Client: A helical histidine sits amid the site I want to understand, on an ABM domain-containing protein from Bacillaceae.

The target sequence is: MTKPLQIFMEYKVNKEYINEYEQAMKEIIEVLPDYEATNISWYVADDQPHLYVEMFEVPTTSHYQALKKLRRSNEHAIFSKMVPLIEGGAEKIHCWAFVRKES

The starting minibinder is: MYEVEFWLYPIEGGRIKVQDKVEFKSDDELIEKIIEIAKEKLGVDLDEESVRKAFEEDENPVDDALIISDKKGNKWILVIAFLGELN

Predicted complex (target, then binder):
């Protein structure tokens, strides 16, 4: 049985493209569930200008790897929209996957 | 005997996908069944050489996402999750 993962995707958006990014991100939010993502939210840092983080869950490590590849590529019709808006490009889309600990 | 669940997504986006569970004894059998299911459920002719190459080049394909092609040159992302060994 595979384990669900909590995903974080973090990046800085070029200040000249904030409005364009937020429009693209609204489309990205609508598409993430197609890849079995759930509990989706996004945030901008309070004390670091234009630093965004996305948070969502996926059911498997393989889903995380798929989204990691798709979000950094220029081939997906929707996910690719934000890549040119990111400060430093695709390599600066930082991704982490965590397994929730039980207490 | 092993069991996986797999998903097949078009790399360019859209909701066209298949999700299925497959029992198999070898990678060859797994690949054959994935190709059969893609044809049956999506009408997609996956390129067998592309699928085999993706498996061969990945150290752990069941914890990764594999980029594969169909015979028309369209790309797909194959997601595989290991479910366990069957007795």
């Amino acid at each position: 049985m595979t384990k669900p993962l909590q995903i974080f995707m973090e990046y800085k958006v070029n200040k000249e493209y904030i409005n364009e990014y937020e429009q693209a991100m609204k489309e990205i939010i609508e598409v993430l569930p197609d890849y079995e993502a759930t509990n989706i939210s996004w945030y901008v840092a309070d004390d670091q200008p234009h630093l965004y983080v996305e948070m969502f869950e996926v059911p498997t490590t393989s889903h995380y790897q798929a989204l990691k590849k798709l979000r950094r590529s220029n081939e997906h019709a929707i996910f690719s929209k934000m890549v040119p808006l990111i400060e430093g490009g695709a390599e600066k889309i930082h991704c982490w996957a965590f397994v929730r600990k039980e207490s | 005997m092993y069991e996986v669940e797999f998903w097949l997504y078009p790399i360019e986006g859209g909701r066209i996908k298949v999700q299925d569970k497959v029992e198999f004894k070898s990678d060859d059998e797994l690949i054959e069944k994935i190709i059969e299911i893609a044809k049956e459920k999506l009408g997609v002719d996956l390129d067998e050489e592309s699928v085999r190459k993706a498996f061969e080049e990945d150290e752990n394909p069941v914890d990764d996402a594999l980029i594969i092609s169909d015979k028309k040159g369209n790309k797909w992302i194959l997601v595989i999750a290991f479910l366990g060994e069957l007795n």

How do they meet?

Consultant: Every structure and binding outcome here comes from a model's prediction, with nothing measured in an assay. That histidine, target His63, lies against binder Trp7 and Tyr9 from the first strand and Val79 from the fourth. Binder Ala65 rests on target Gln65 and Ala66, while the binder's backbone hydrogen-bonds to target Ser62. Salt bridges reach target Asp34, Glu36, Lys69 and Glu75.

Client: What does the first trial, I80V in the fourth strand, do?

Consultant: Predicted affinity is essentially unchanged. Either residue bonds to target Ser62 through its backbone, which probably explains why a shorter side chain matters little. The starting design remains the running best.

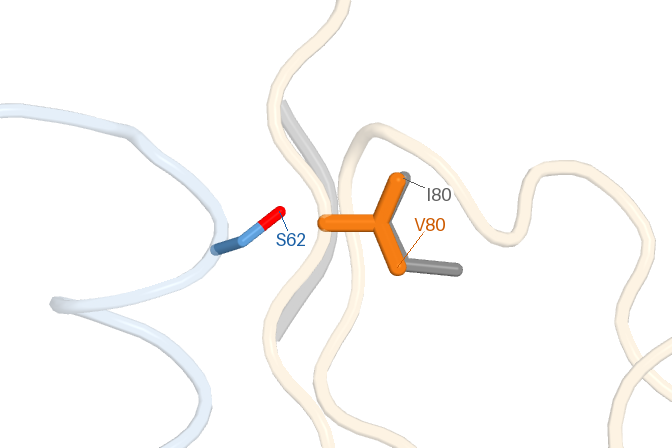
Binder substitution I80V beside target Ser62, with the old side chain gray, the new one orange and the target blue. Throughout, dashed lines are the polar contacts of just the one model drawn; only those that persist from model to model count as bonds in the text.

Client: And E12I, in the loop after the first strand?

Consultant: It is predicted to be harmless, but brings no gain and is not kept. The link to target Ala77 runs from backbone to backbone, and isoleucine makes it just as glutamate does.

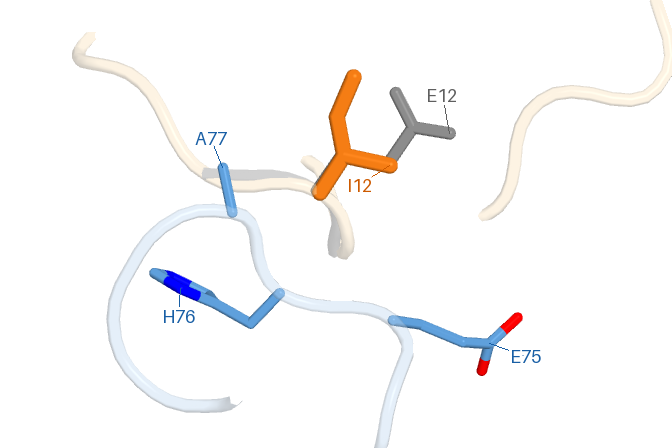
E12I with target Glu75, His76 and Ala77.

Client: What about three loop substitutions together, E12N/R15K/V62L?

Consultant: Computed binding goes up, making this the running best. Binder Asn12 keeps the backbone bond to target Ala77, and Lys15 preserves the salt bridge to target Asp34 while also resting against it. Leu62 gives up a backbone bond to target Ser62, but neighboring binder Asp63 gains one. Binder Asp64 loses its salt bridge to target Lys69. No single substitution can take the credit.

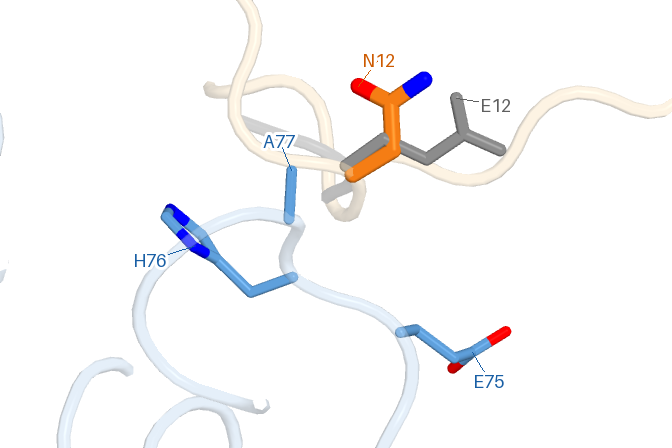
E12N alongside target Glu75, His76 and Ala77.

Client: How does E32K/D63N/D64N fare on that background?

Consultant: Predicted affinity increases, and all three carry forward. In the third strand, both asparagines retain backbone bonds to target Ser62, and Asn64 also meets target Gln65. Binder position 32, in the first helix, has no lasting contact either way. Elsewhere, binder Trp7 reaches target Thr60 and Tyr9 settles against target Asp34 and Glu36, though Asn12 loses its backbone bond to target Ala77. Shedding negative charge may suit a site with several acidic residues.

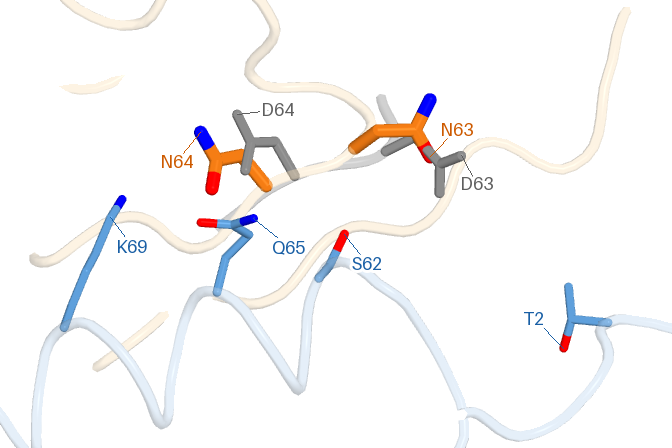
D63N and D64N with target Thr2, Ser62, Gln65 and Lys69.

Client: What happens with W7L in the first strand?

Consultant: Computed binding goes down sharply, so Trp7 stays. Its broad ring lies against target Thr60 and His63, whereas the leucine variant has no reliably predicted bound arrangement. A smaller, branched side chain probably cannot replace that flat surface against the histidine.

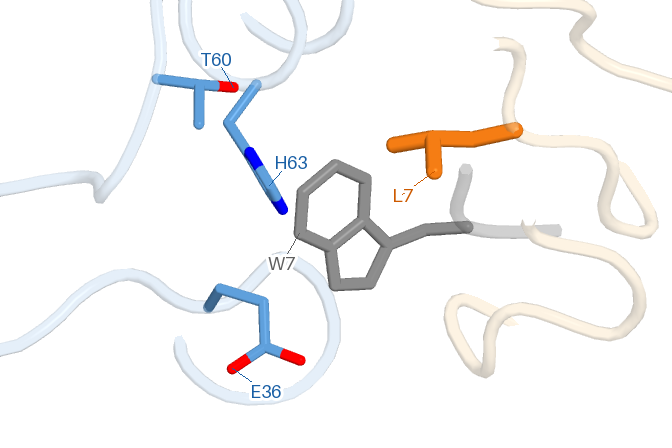
W7L with target Glu36, Thr60 and His63.

Client: And I77F, in the fourth strand?

Consultant: That is expected to hurt, and it is dropped. Binder Ile77 touches target Ala66 and Leu70; phenylalanine keeps both and adds target Lys69. However, binder Tyr9 loses its packing against target Asp34 and Glu36, and Ile11 loses a backbone bond to target Tyr35. The larger ring may shift the binder enough to loosen those other contacts.

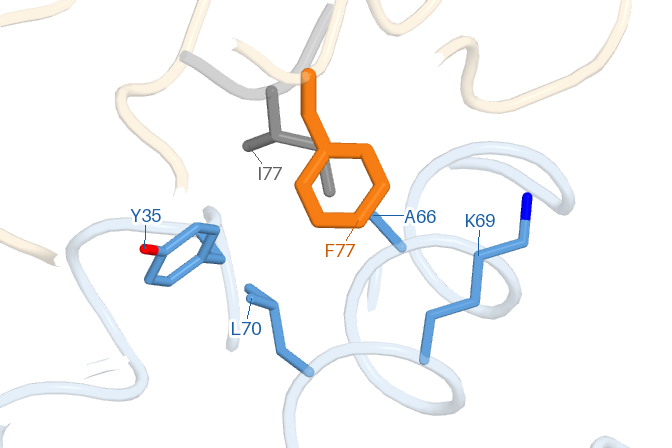
I77F among target Tyr35, Ala66, Lys69 and Leu70.

Client: What does P10K do at the end of the first strand?

Consultant: The variant is predicted to bind more tightly and becomes the running best. Proline and lysine both only graze target Tyr35, so the effect looks indirect. In the adjoining binder loop, Ile11 and Asn12 now contact target His76, and Asn12 bonds to the backbone of target Glu75. Meanwhile, binder Ile11, Gly13 and Gly14 release backbone bonds to target Tyr35 or Asp34. Removing proline's constraint may let the loop resettle, and the positive charge could contribute.

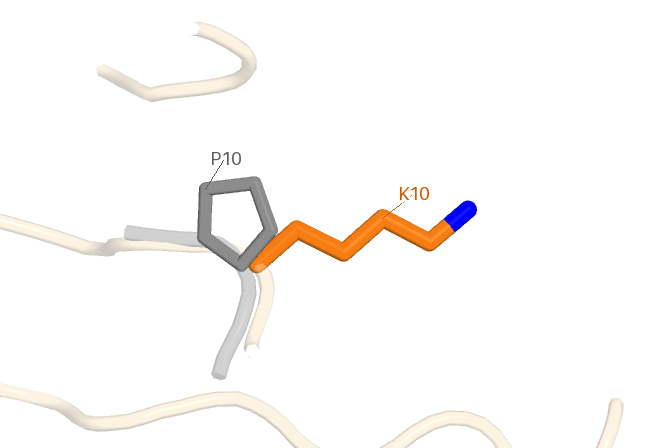
P10K, with no target residue near enough to be drawn.

Client: How about W7R/A65E/V79Q, across three strands?

Consultant: Predicted affinity decreases steeply, with no dependable placement on the target, and the set is discarded. The original side chains cover target Thr60, Ser62, His63, Gln65 and Ala66. Charged or polar replacements are probably costly to bury there, although their individual effects cannot be separated.

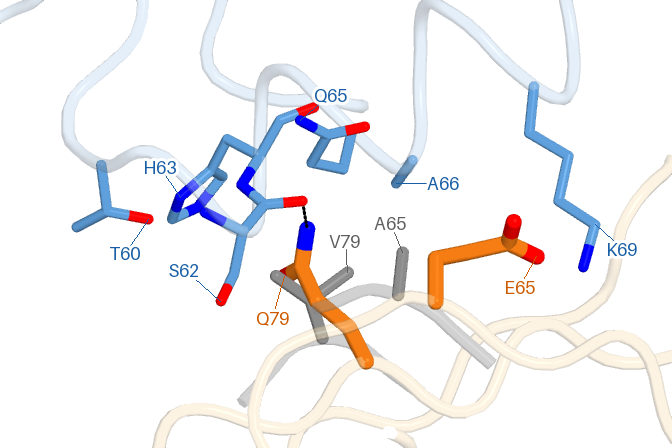
A65E and V79Q with target Thr60, Ser62, His63, Gln65, Ala66 and Lys69.

Client: What if binder position 10 takes K10W?

Consultant: It is predicted to bind more weakly, so lysine stays. Tryptophan also only brushes target Tyr35, but binder Ile11 and Gly14 form backbone bonds to that tyrosine. Ile11 leaves target His76, Asn12 loses its bond to target Glu75, and binder Ile77 leaves target Leu70. This partly reverses the earlier loop rearrangement, suggesting that the loop is better placed toward target His76.

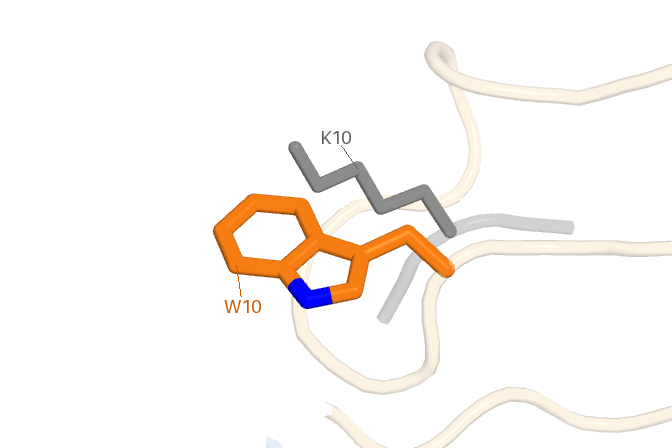
K10W, with no target residue close enough to show.

Client: What comes of K10M/D58M/A81T?

Consultant: Computed binding holds about level, and the running best stands. Binder Met10 remains marginal to target Tyr35, and loop position 58 loses its faint touch on target Lys69. In the fourth strand, Thr81 keeps alanine's packing against target Thr60 and adds hydrogen bonds to it and target Ser62, while binder Asn63 loses its own bond to that serine. New hydrogen bonds may yield little when they replace others or displace water.

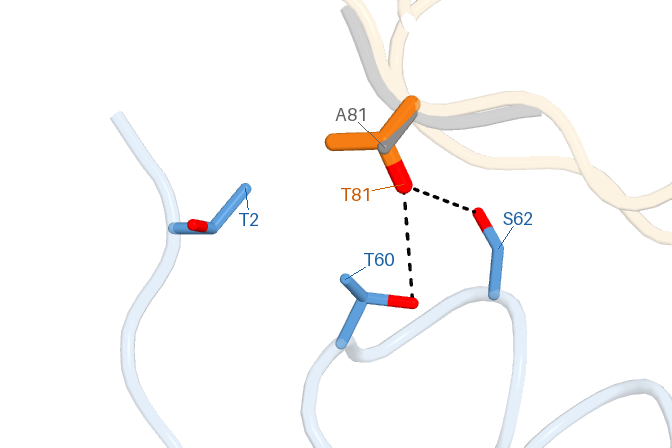
A81T with target Thr2, Thr60 and Ser62.

Client: And the loop substitution S26D?

Consultant: Predicted affinity hardly moves, and it is not adopted. Neither serine nor aspartate at this binder position makes a persistent contact with the target.

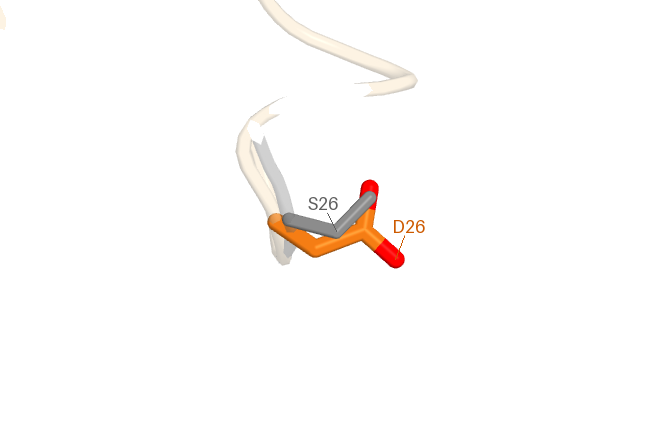
S26D, with no target residue within drawing range.

Client: How does K17R/A65D/I80R compare?

Consultant: It is predicted to be very harmful and is set aside. In the second strand, Arg17 keeps the salt bridge to target Glu36 but loses lysine's bond to the backbone of target Asp34. Arg80 retains the backbone bond to target Ser62. Asp65 keeps alanine's contacts and adds a salt bridge to target Lys69, which binder Ile67 now touches too. However, binder Ile11 parts from target Leu70, and Asn64 from target Ser62. Crowding a carboxylate against the helix may cost more than the salt bridge repays, but the other substitutions could share the blame.

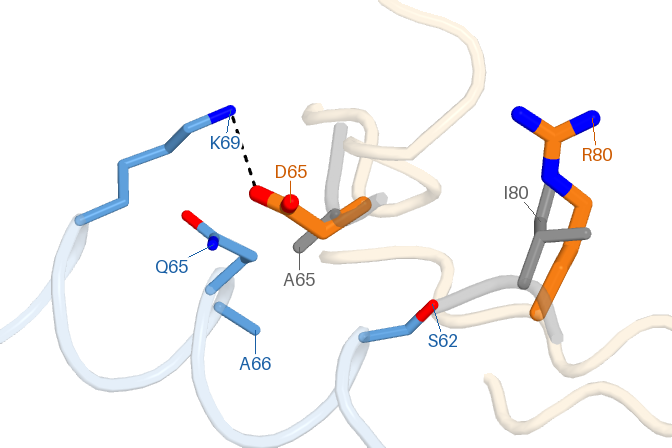
A65D and I80R with target Ser62, Gln65, Ala66 and Lys69.

Client: What about W7F?

Consultant: This one is predicted to be harmless, though the running best keeps tryptophan. Phenylalanine loses target Thr60 but still lies against target His63. Taken with the leucine result, that suggests an aromatic face on the histidine matters more than tryptophan's extra reach.

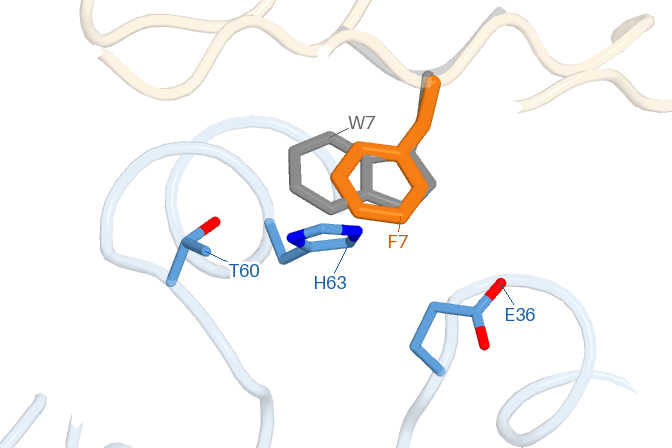
W7F with target Glu36, Thr60 and His63.

Client: What is the outcome for K10F/G14R/D58Q?

Consultant: Computed binding stays about the same, so none is retained. Binder Arg14 bonds to the backbone of target Glu30, touches target Val31 and forms a salt bridge with target Asp34. Binder Lys15 trades its own bridge to that aspartate for a backbone bond, so the charge pairing simply changes hands. Gln58 gains a hydrogen bond to target Lys69, and Phe10 only skims target Tyr35. Lysine at binder position 10 thus appears replaceable, at least in this company.

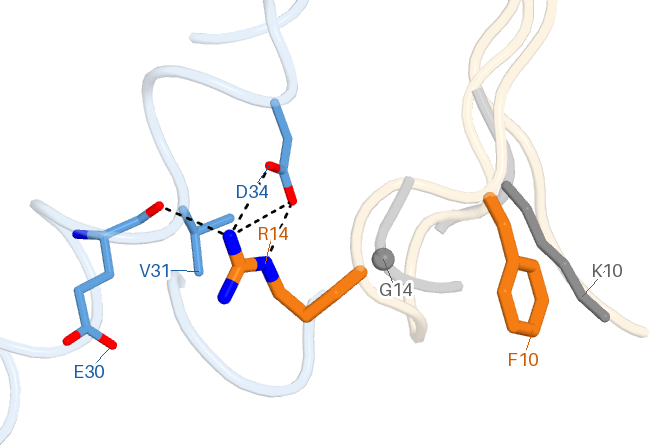
G14R and K10F with target Glu30, Val31 and Asp34.

Client: And K10E/K75E/I80H?

Consultant: Predicted affinity decreases greatly, no trustworthy complex emerges, and the set is rejected. Beforehand, binder Lys10 and Lys75 only lightly touch target Tyr35 and Glu75 respectively, and Ile80 bonds to target Ser62 through its backbone. Turning both lysines into glutamates could repel the site's acidic residues, though an effect of the new histidine cannot be excluded.

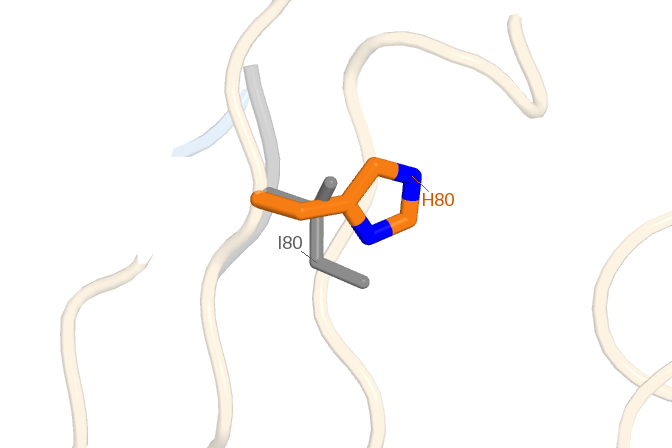
I80H, with no target residue near enough to appear.

Client: What does A65L do by itself in the third strand?

Consultant: It is expected to hurt badly, so alanine stays. Leucine still touches target Ala66, but loses the packing against target Gln65 and the backbone bond to target Lys69. Binder Ile11 also comes away from target Leu70 and His76, and Ile77 from target Ala66. The likely reason is space: a methyl group fits against this helix, while a larger side chain props the surfaces apart.

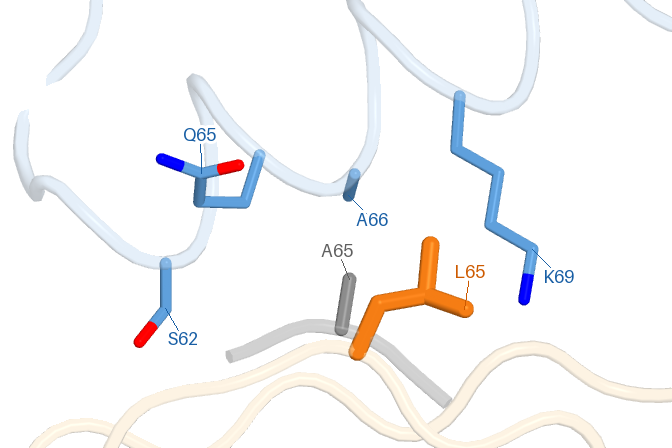
A65L with target Ser62, Gln65, Ala66 and Lys69.

Client: How does Y9N/G14H/K75R turn out?

Consultant: There is little change in predicted affinity, and the running best is unaltered. Binder Asn9 keeps contact with target Tyr35 and bonds to the backbone of target Asp34, but lacks tyrosine's contacts with target Glu36 and His63. Binder Trp7 also loses target Thr60. In exchange, His14 packs and hydrogen-bonds with target Asp34, Arg75 pairs with target Glu75, and binder Ile77 reaches target Tyr35. Binder Lys15 again swaps its salt bridge for a backbone bond. Gains may offset losses, so this does not show that Tyr9 could be replaced alone.

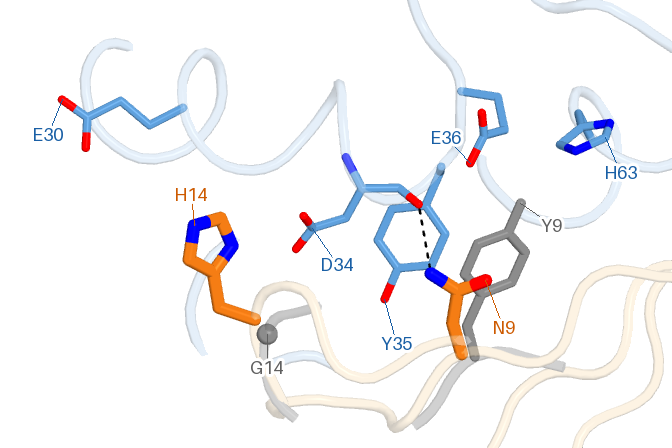
Y9N and G14H with target Glu30, Asp34, Tyr35, Glu36 and His63.

Client: What about E56S/E59D/N64D?

Consultant: It is expected neither to help nor to hurt, and is not carried forward. Binder positions 56, in the second helix, and 59, in a loop, have no stable contact before or after. Asp64 keeps the backbone bond to target Ser62 and restores the salt bridge to target Lys69, which apparently adds little.

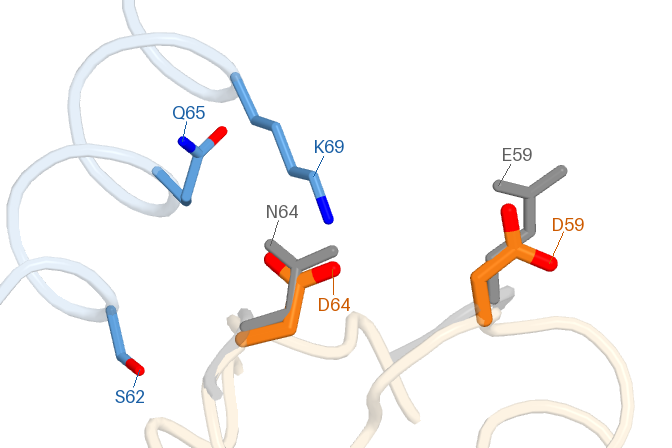
N64D and E59D with target Ser62, Gln65 and Lys69.

Client: Which design comes out best overall?

Consultant: The one combining E12N/R15K/V62L, E32K/D63N/D64N and P10K. It is predicted to bind far more tightly than the start, with a confidently modelled interface.

Its sequence is: MYEVEFWLYKINGGKIKVQDKVEFKSDDELIKKIIEIAKEKLGVDLDEESVRKAFEEDENPLNNALIISDKKGNKWILVIAFLGELN

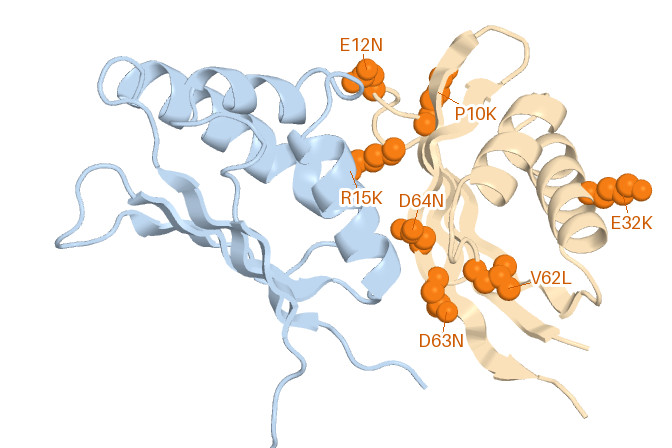
The whole final complex, with the target pale blue, the binder pale orange and side chains that differ from the start as orange spheres.

Client: So what does this target want from a binder?

Consultant: The predictions favor an aromatic residue, tryptophan or phenylalanine, at binder position 7 against target His63, accompanied in the best design by Tyr9 and Val79. They favor a small alanine at binder position 65 against target Gln65 and Ala66, and isoleucine over phenylalanine at 77. Binder positions 63, 64 and 80 hold target Ser62 through their backbones. Around that core, the preferred design has Lys10 preceding a loop whose Ile11 and Asn12 meet target Glu75 and His76, while binder Lys15 and Lys17 pair with target Asp34 and Glu36.

The predictions argue against leucine at binder position 7 or 65, and against proline or tryptophan at 10. Less certainly, because those substitutions come in groups, they discourage charged or polar residues in the packed core and glutamates in place of binder Lys10 and Lys75. They give little reward to an extra hydrogen bond or salt bridge that comes at the expense of existing contacts.